Changes to a minibinder against an anti-sigma factor antagonist

The target is an anti-sigma factor antagonist from an Aeromonadales bacterium.

Target sequence: MGISVNISGDKKTATIKVNGRFDFSLHNEFRKSYKDVDMTSGQYLVDLSGTDYLDSSALGMLLLLKEQADSQSCSVKLTGFTDEIKEILVIASFDKIFTLG

Starting binder: DDAWFLLEFITAMGKNPDIFNRFMDKDFANQLKQMAKRVEDSSELIEVAKSVLKKPGLSDEIKKLLKELIEILEAKQ

Folding the sequences together gives this model.
């Protein structure tokens, strides 16, 4: 159980929490957390506070989420990450694609 | 269901090749190739991958990966 999702009562925020290692083993669970979310002009909040590891496959998964969010006119915010993970995100230029909080 | 991931990821590489060049590494590329070996119905994946390979802006590294994926998928037919 590495992924949990919570949809706010007003259906304007979908919070996806990653617990444990954010790597390729989570690809099915991660897609399932957002694929059926029916939201317009809202926000996806990816909570990384439960993980201290993120690799290239996880970056790819985040970009797939961004593709869906864009089609829904939704933003994506990444939050709760360690300083080490923030460095990885910034090196990949994710600060220019996502909101880092 | 590995086929959906490959389809979506190959499509995304064609749309945003510069971004994928920044983070694609050998481990991730190998994971994608292992997924391709496990896919049972490869015909749509082959067509999409060949279409993406023709798009402008692909790095040599992404082109090589796409060609390798196509080769793996075609071997299953």
């Amino acid at each position: 159980m590495g992924i949990s999702v919570n949809i706010s009562g007003d259906k304007k925020t979908a919070t996806i929490k990653v617990n444990g290692r954010f790597d390729f083993s989570l690809h099915n669970e991660f897609r399932k957390s957002y694929k059926d979310v029916d939201m317009t002009s809202g926000q996806y909040l990816v909570d990384l506070s439960g993980t201290d590891y993120l690799d290239s496959s996880a970056l790819g998964m985040l970009l797939l989420l961004k593709e869906q969010a864009d089609s829904q006119s939704c933003s994506v915010k990444l939050t709760g990450f360690t300083d080490e993970i923030k460095e990885i995100l910034v090196i990949a230029s994710f600060d220019k694609i996502f909101t880092l909080g | 269901d590995d086929a959906w991931f490959l389809l979506e990821f190959i499509t995304a590489m064609g749309k945003n090749p510069d971004i994928f060049n920044r983070f694609m590494d050998k481990d991730f590329a190998n994971q994608l190739k292992q997924m391709a070996k496990r896919v049972e119905d490869s015909s749509e994946l082959i067509e999409v991958a060949k279409s993406v390979l023709k798009k402008p802006g692909l790095s040599d590294e992404i082109k090589k990966l796409l060609k390798e994926l196509i080769e793996i998928l075609e071997a299953k037919q």

All structures and binding effects described here are computed, not measured.

The D2E+A12N mutant is predicted to bind far less tightly than its parent, the starting design. In the binder's first helix, Asp2 hydrogen-bonds to target His27, whereas the longer Glu2 only grazes it. Asn12 puts a polar amide beside target Leu63, Leu64 and Glu67 without engaging them, and the salt bridge from binder Glu8 to target Arg31 goes. Either change could be responsible, and neither is kept.

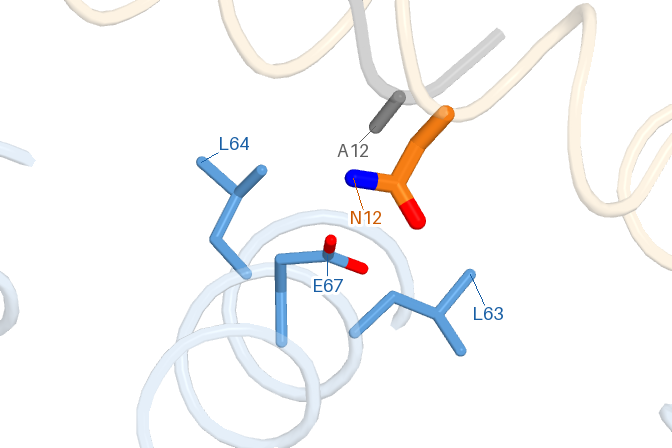
A12N beside target Leu63, Leu64 and Glu67, with the old side chain gray, the new one orange and target residues blue. These views use one predicted model apiece and draw its polar contacts as dashes; some don't hold up in repeat predictions, and the text doesn't count them.

Think of I19M+F28R as a large predicted downgrade. In the second helix, Met19 keeps the isoleucine's contacts with target Leu63 and Ile97 and adds Lys66. In the third, Phe28 lay against target Phe24, Ser56 and Ser57, while Arg28 holds only Ser56, with a hydrogen bond. Trading a packed ring for a flexible charge is the likelier cost, though the pair is not separated.

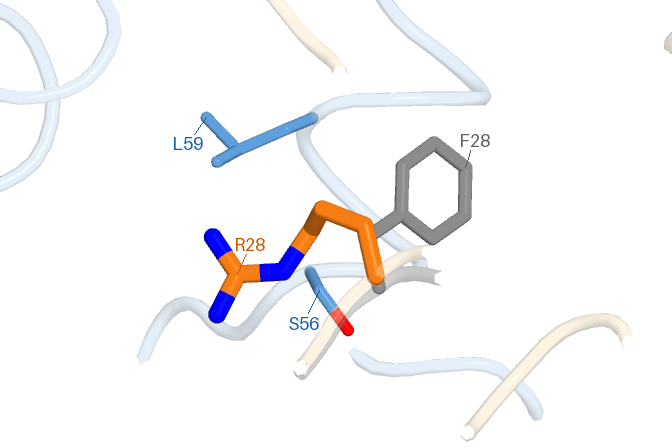
F28R with target Ser56 and Leu59, the old binder superposed on the new pose.

The F5L mutant is expected to bind more strongly than the parent. Phe5, in the first helix, touched target Phe24, His27, Met61 and Leu64, and leucine keeps only His27 of these. Elsewhere, however, binder Phe9 gains target Met61, Ile19 gains Phe94 and Arg22 gains Ala92, while a few other contacts lapse. Perhaps the smaller side chain lets the helices settle differently. F5L becomes the parent.

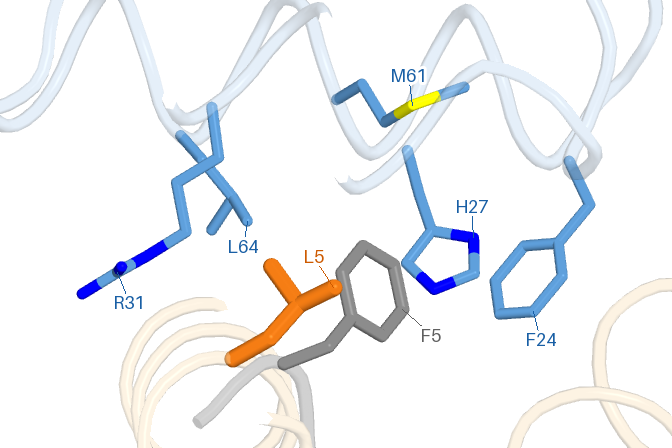
F5L among target Phe24, His27, Arg31, Met61 and Leu64.

For L5Q+F28T, the predicted outlook is strongly negative. Gln5 leaves target His27 for Arg31 and a hydrogen bond to Asn28. Thr28 hydrogen-bonds to target Ser56 and the Ser57 backbone but no longer covers Gly60. Binder Phe9 also loses target Met61. The new hydrogen bonds apparently cannot repay the loss of two hydrophobic side chains.

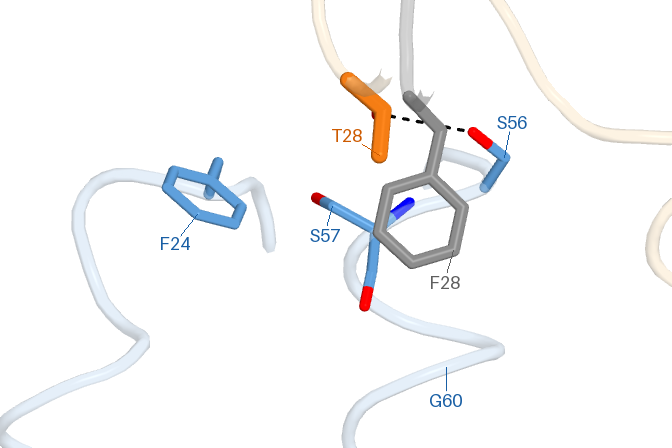
F28T near target Phe24, Ser56, Ser57 and Gly60.

With L5F+I19E built in, the target should find the binder about as tight a partner as the parent. The restored Phe5 recovers target Phe24, Met61 and Leu64. Glu19 still lies against target Leu63 and Ile97, presumably through its methylenes, but loses Phe94. The two effects may offset each other, and the F5L parent stays.

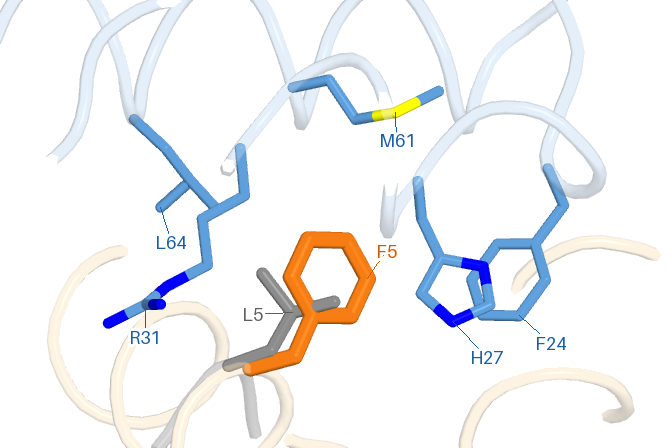
L5F among target Phe24, His27, Arg31, Met61 and Leu64.

The D25E mutant is modelled as binding less tightly than the parent. Asp25, in the loop between the second and third helices, hydrogen-bonds to target Ser56, and glutamate does too. But the backbone hydrogen bond from binder Phe23 to that serine disappears, as does the salt bridge from binder Lys15 to target Glu67. The extra methylene may hold the loop at an awkward distance.

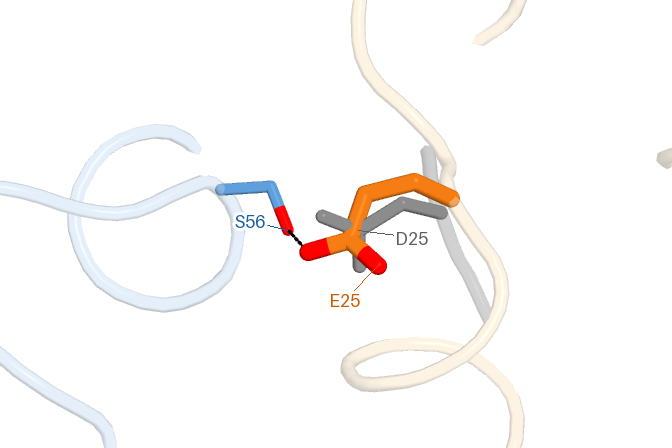
D25E beside target Ser56.

D25Y amounts to a large downgrade in predicted binding. Tyrosine gives up the bond to target Ser56 and merely brushes Ala92 and Ser93. The binder shifts on the target, and its Lys15 and Asn16 both let go of target Glu67. Together with D25E, this suggests that the short aspartate helps set the pose.

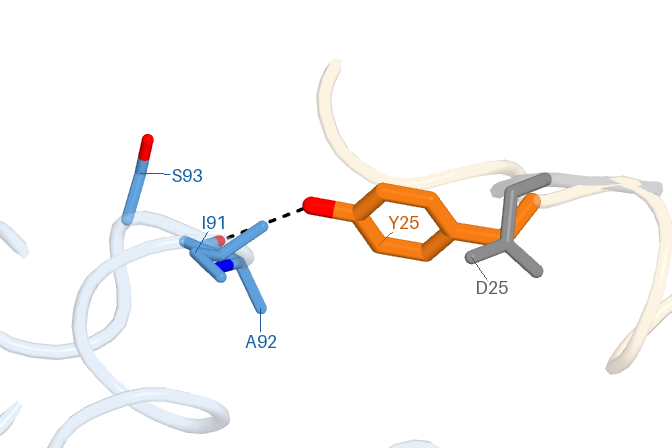
D25Y with target Ile91, Ala92 and Ser93, the old binder superposed on the new pose.

The F23Y mutant is expected to bind far more weakly than the parent. Phe23, in the second helix, lay against target Ser56, Leu59, Gly60, Leu63, Ala92 and Phe94. Tyr23 instead hydrogen-bonds to the backbone of target Ile91 and Ala92, losing Gly60, Leu63, Phe94 and its own backbone bond to Ser56. Satisfying the hydroxyl seems to draw the ring out of its largely hydrophobic seat.

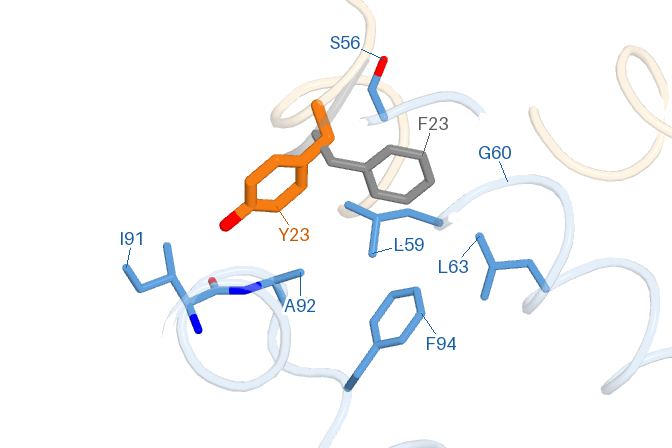
F23Y among target Ser56, Leu59, Gly60, Leu63, Ile91, Ala92 and Phe94.

The predicted outlook for W4A+F23I is positive. Trp4, in the first helix, only skimmed target Arg31 in this parent, and alanine does the same. Ile23 keeps the backbone bond to target Ser56 but packs against Leu59 alone, and binder Arg22 loses its hydrogen bond to target Ser93. These thinner contacts do not explain the gain, and neither change can be credited separately. Both join F5L in the new parent.

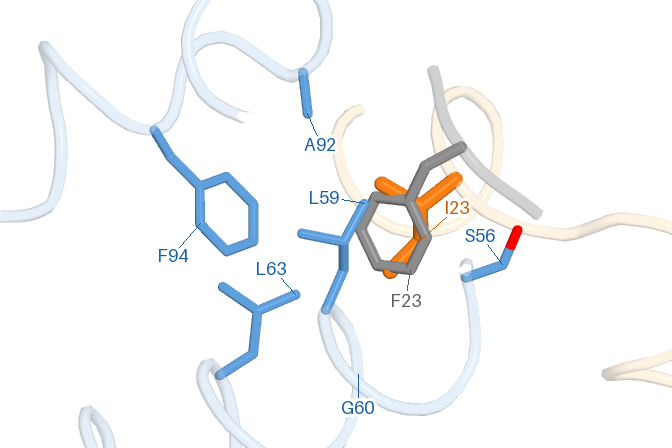
F23I among target Ser56, Leu59, Gly60, Leu63, Ala92 and Phe94.

Given I19P, the target is predicted to find the binder a tighter partner. Proline rests on target Leu63 and Ile97 just as isoleucine did, while binder Asn16 loses its hydrogen bond to target Glu67. The contacts offer no clear reason, though proline can suit the first turn of a helix and may stiffen the backbone here. I19P is carried forward.

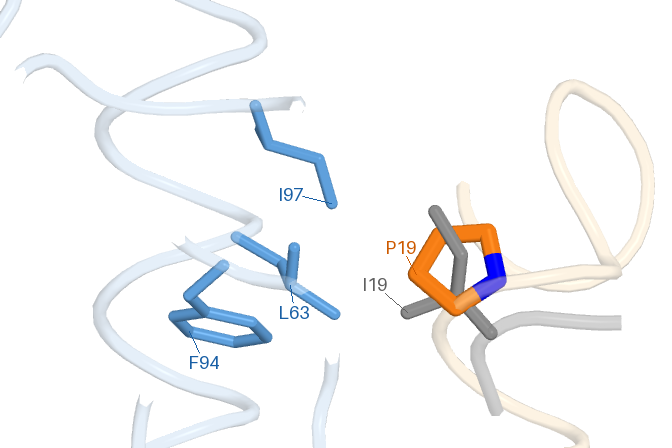
I19P near target Leu63, Phe94 and Ile97.

The F9D mutant is computed to bind far less tightly than this new parent. Phe9, in the first helix, covers target Gly60, Met61 and Leu64, and glycine's lack of a side chain leaves room for a ring to lie close. Aspartate brings a charge to this nonpolar surface and hardly reaches His27 and Leu64. Binder Ile23 also loses its bond to target Ser56, and Phe28 comes off Ser57 and Gly60, so the ring probably supports its neighbors.

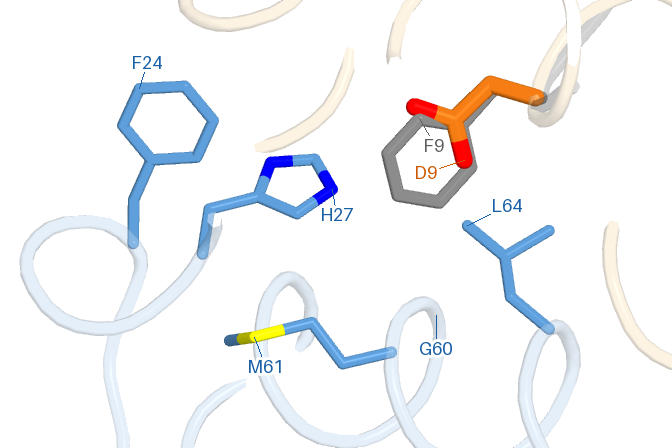
F9D near target Phe24, His27, Gly60, Met61 and Leu64.

Think of D27E as neutral for predicted binding. This position in the binder's third helix makes no lasting contact with the target as either residue, and the charge is the same. The parent keeps Asp27.

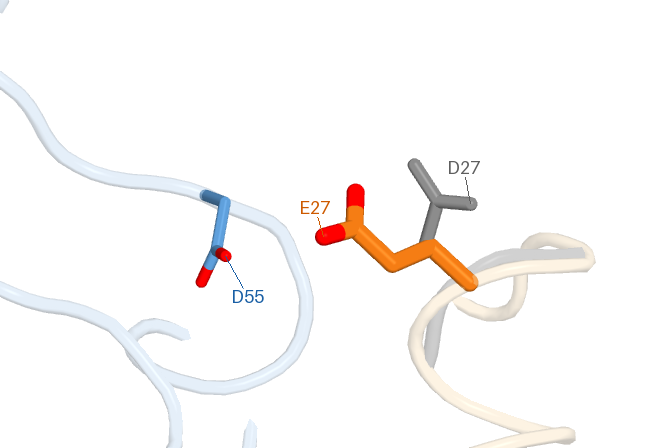
D27E with target Asp55.

The K15R mutant should bind on par with the parent. At the end of the first helix, arginine makes the same salt bridge to target Glu67 as lysine, and binder Ala12 picks up a contact with that glutamate. Either positive side chain seems to serve, and Lys15 stays.

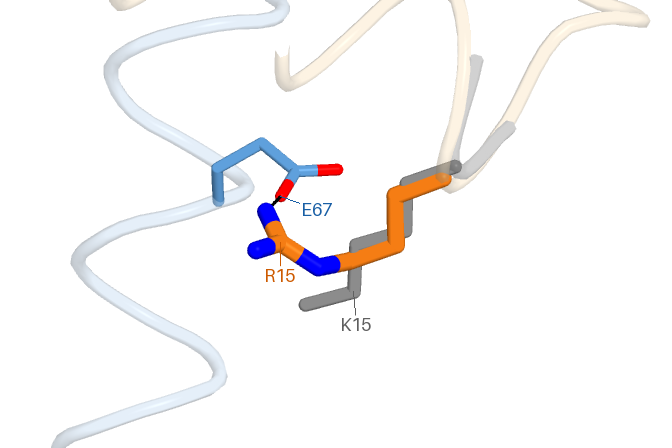
K15R beside target Glu67.

For F20V, the computed outlook is strongly negative. Phe20, in the second helix, sits against target Leu63, which the short valine scarcely reaches. Binder Arg22 loses its hydrogen bond to the backbone of target Ala92, although Asn16 regains Glu67 and Ile23 picks up Phe94. Hydrophobicity without reach appears insufficient, and the ring may also brace the binder's own core.

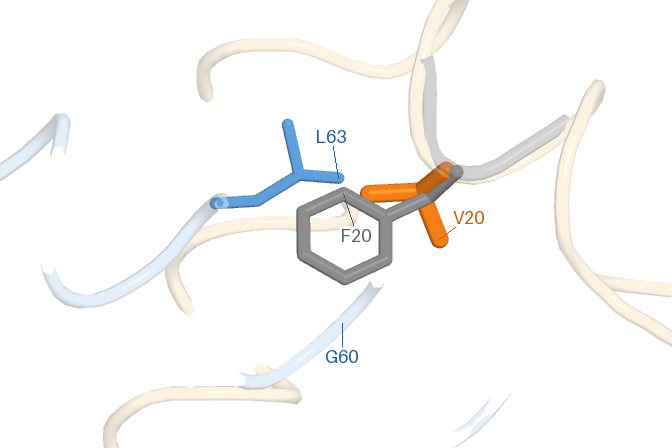
F20V near target Gly60 and Leu63.

With S43D, the target is expected to find the binder an essentially unchanged partner. Neither serine nor aspartate at this site in the fourth helix engages the target, so the added charge has little to act on. The change is not kept.

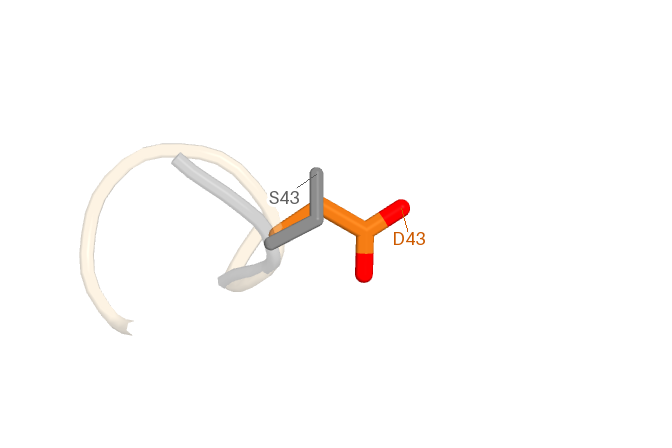
S43D, with no target residue close enough to draw.

The E61I mutant is predicted to bind about as tightly as the parent. Binder position 61, in the fifth helix, is away from the interface, which probably explains why swapping a charge for a hydrophobic group matters so little. Glu61 stays.

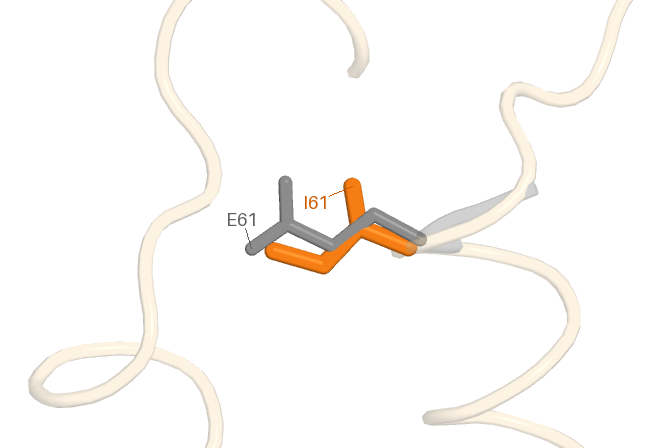
E61I, with no target residue near enough to show.

F9P comes out as a large predicted downgrade. Proline abandons target Gly60 and Met61 and only just meets Leu64. As with F9D, binder Ile23 loses its bond to target Ser56 and Phe28 loses Ser57. Proline may also distort the middle of this helix, but the similar result with aspartate points to the missing ring.

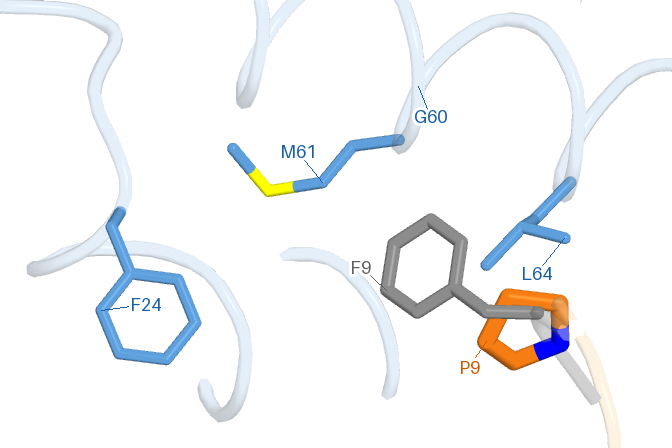
F9P near target Phe24, Gly60, Met61 and Leu64.

The A4I+K15R mutant is expected to bind on par with the parent. Ile4, like alanine, makes only glancing contact with target Arg31, and Arg15 again preserves the salt bridge to Glu67. Binder Ala12 gains target Glu67 while Leu5 loses Arg31. Since K15R alone looked neutral, extra bulk at position 4 seems to add nothing, and neither change is kept.

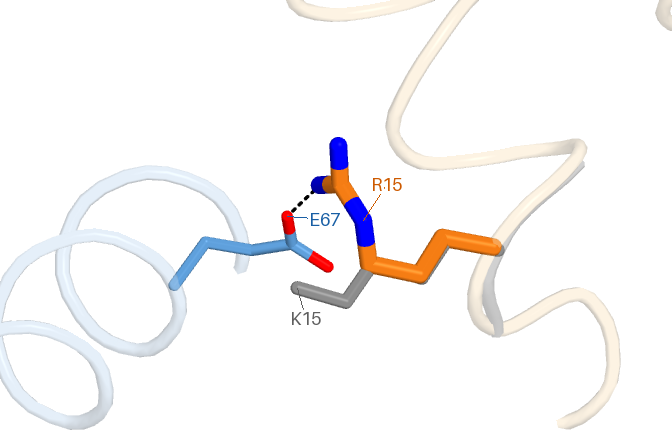
K15R, from the double mutant, beside target Glu67.

The best design overall carries W4A+F5L+I19P+F23I. It is predicted to bind far better than the starting design, and its interface is modelled with confidence.

Final binder: DDAALLLEFITAMGKNPDPFNRIMDKDFANQLKQMAKRVEDSSELIEVAKSVLKKPGLSDEIKKLLKELIEILEAKQ

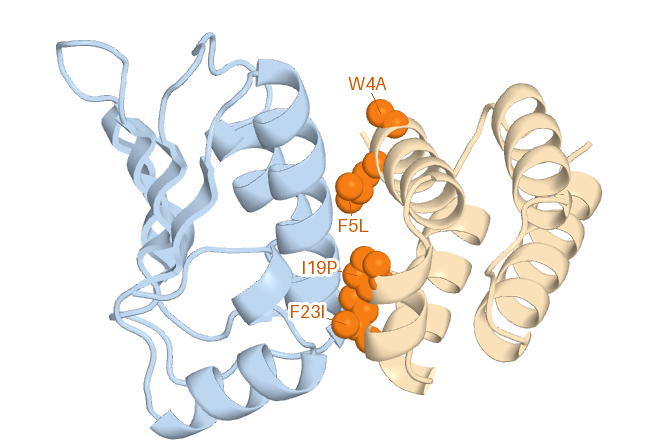
The final complex, with the target pale blue, the binder pale orange and the side chains that differ from the start as orange spheres.

The predictions favor a binder that covers the target's helical face from Ser56 to Leu64 with well-fitted hydrophobic side chains. They most clearly want binder Phe9 over target Gly60, Met61 and Leu64, and Phe20 against Leu63. Phe28 over target Ser56, Ser57 and Gly60 also looks worth keeping, though it was only replaced in double mutants. Bigger is not always favored: leucine is preferred to phenylalanine at binder position 5, beside target His27, and proline to isoleucine at 19, against Leu63 and Ile97. Position 23 accepts phenylalanine or isoleucine against target Leu59, while position 4 seems to need no bulk.

Among the polar contacts, the models favor the short Asp25 and the backbone of binder residue 23 both bonding to target Ser56, with lysine or arginine at 15 facing Glu67. The best design also retains the salt bridge from its Glu8 to target Arg31, the bond from its Arg22 to the Ala92 backbone, and its Gln31 and Met35 against target Phe24. The predictions argue against removing the rings at binder positions 9 and 20, adding a hydroxyl at 23, enlarging Asp25, or trading hydrophobic packing for new hydrogen bonds. The changes tried away from the interface, at 27, 43 and 61, make little predicted difference.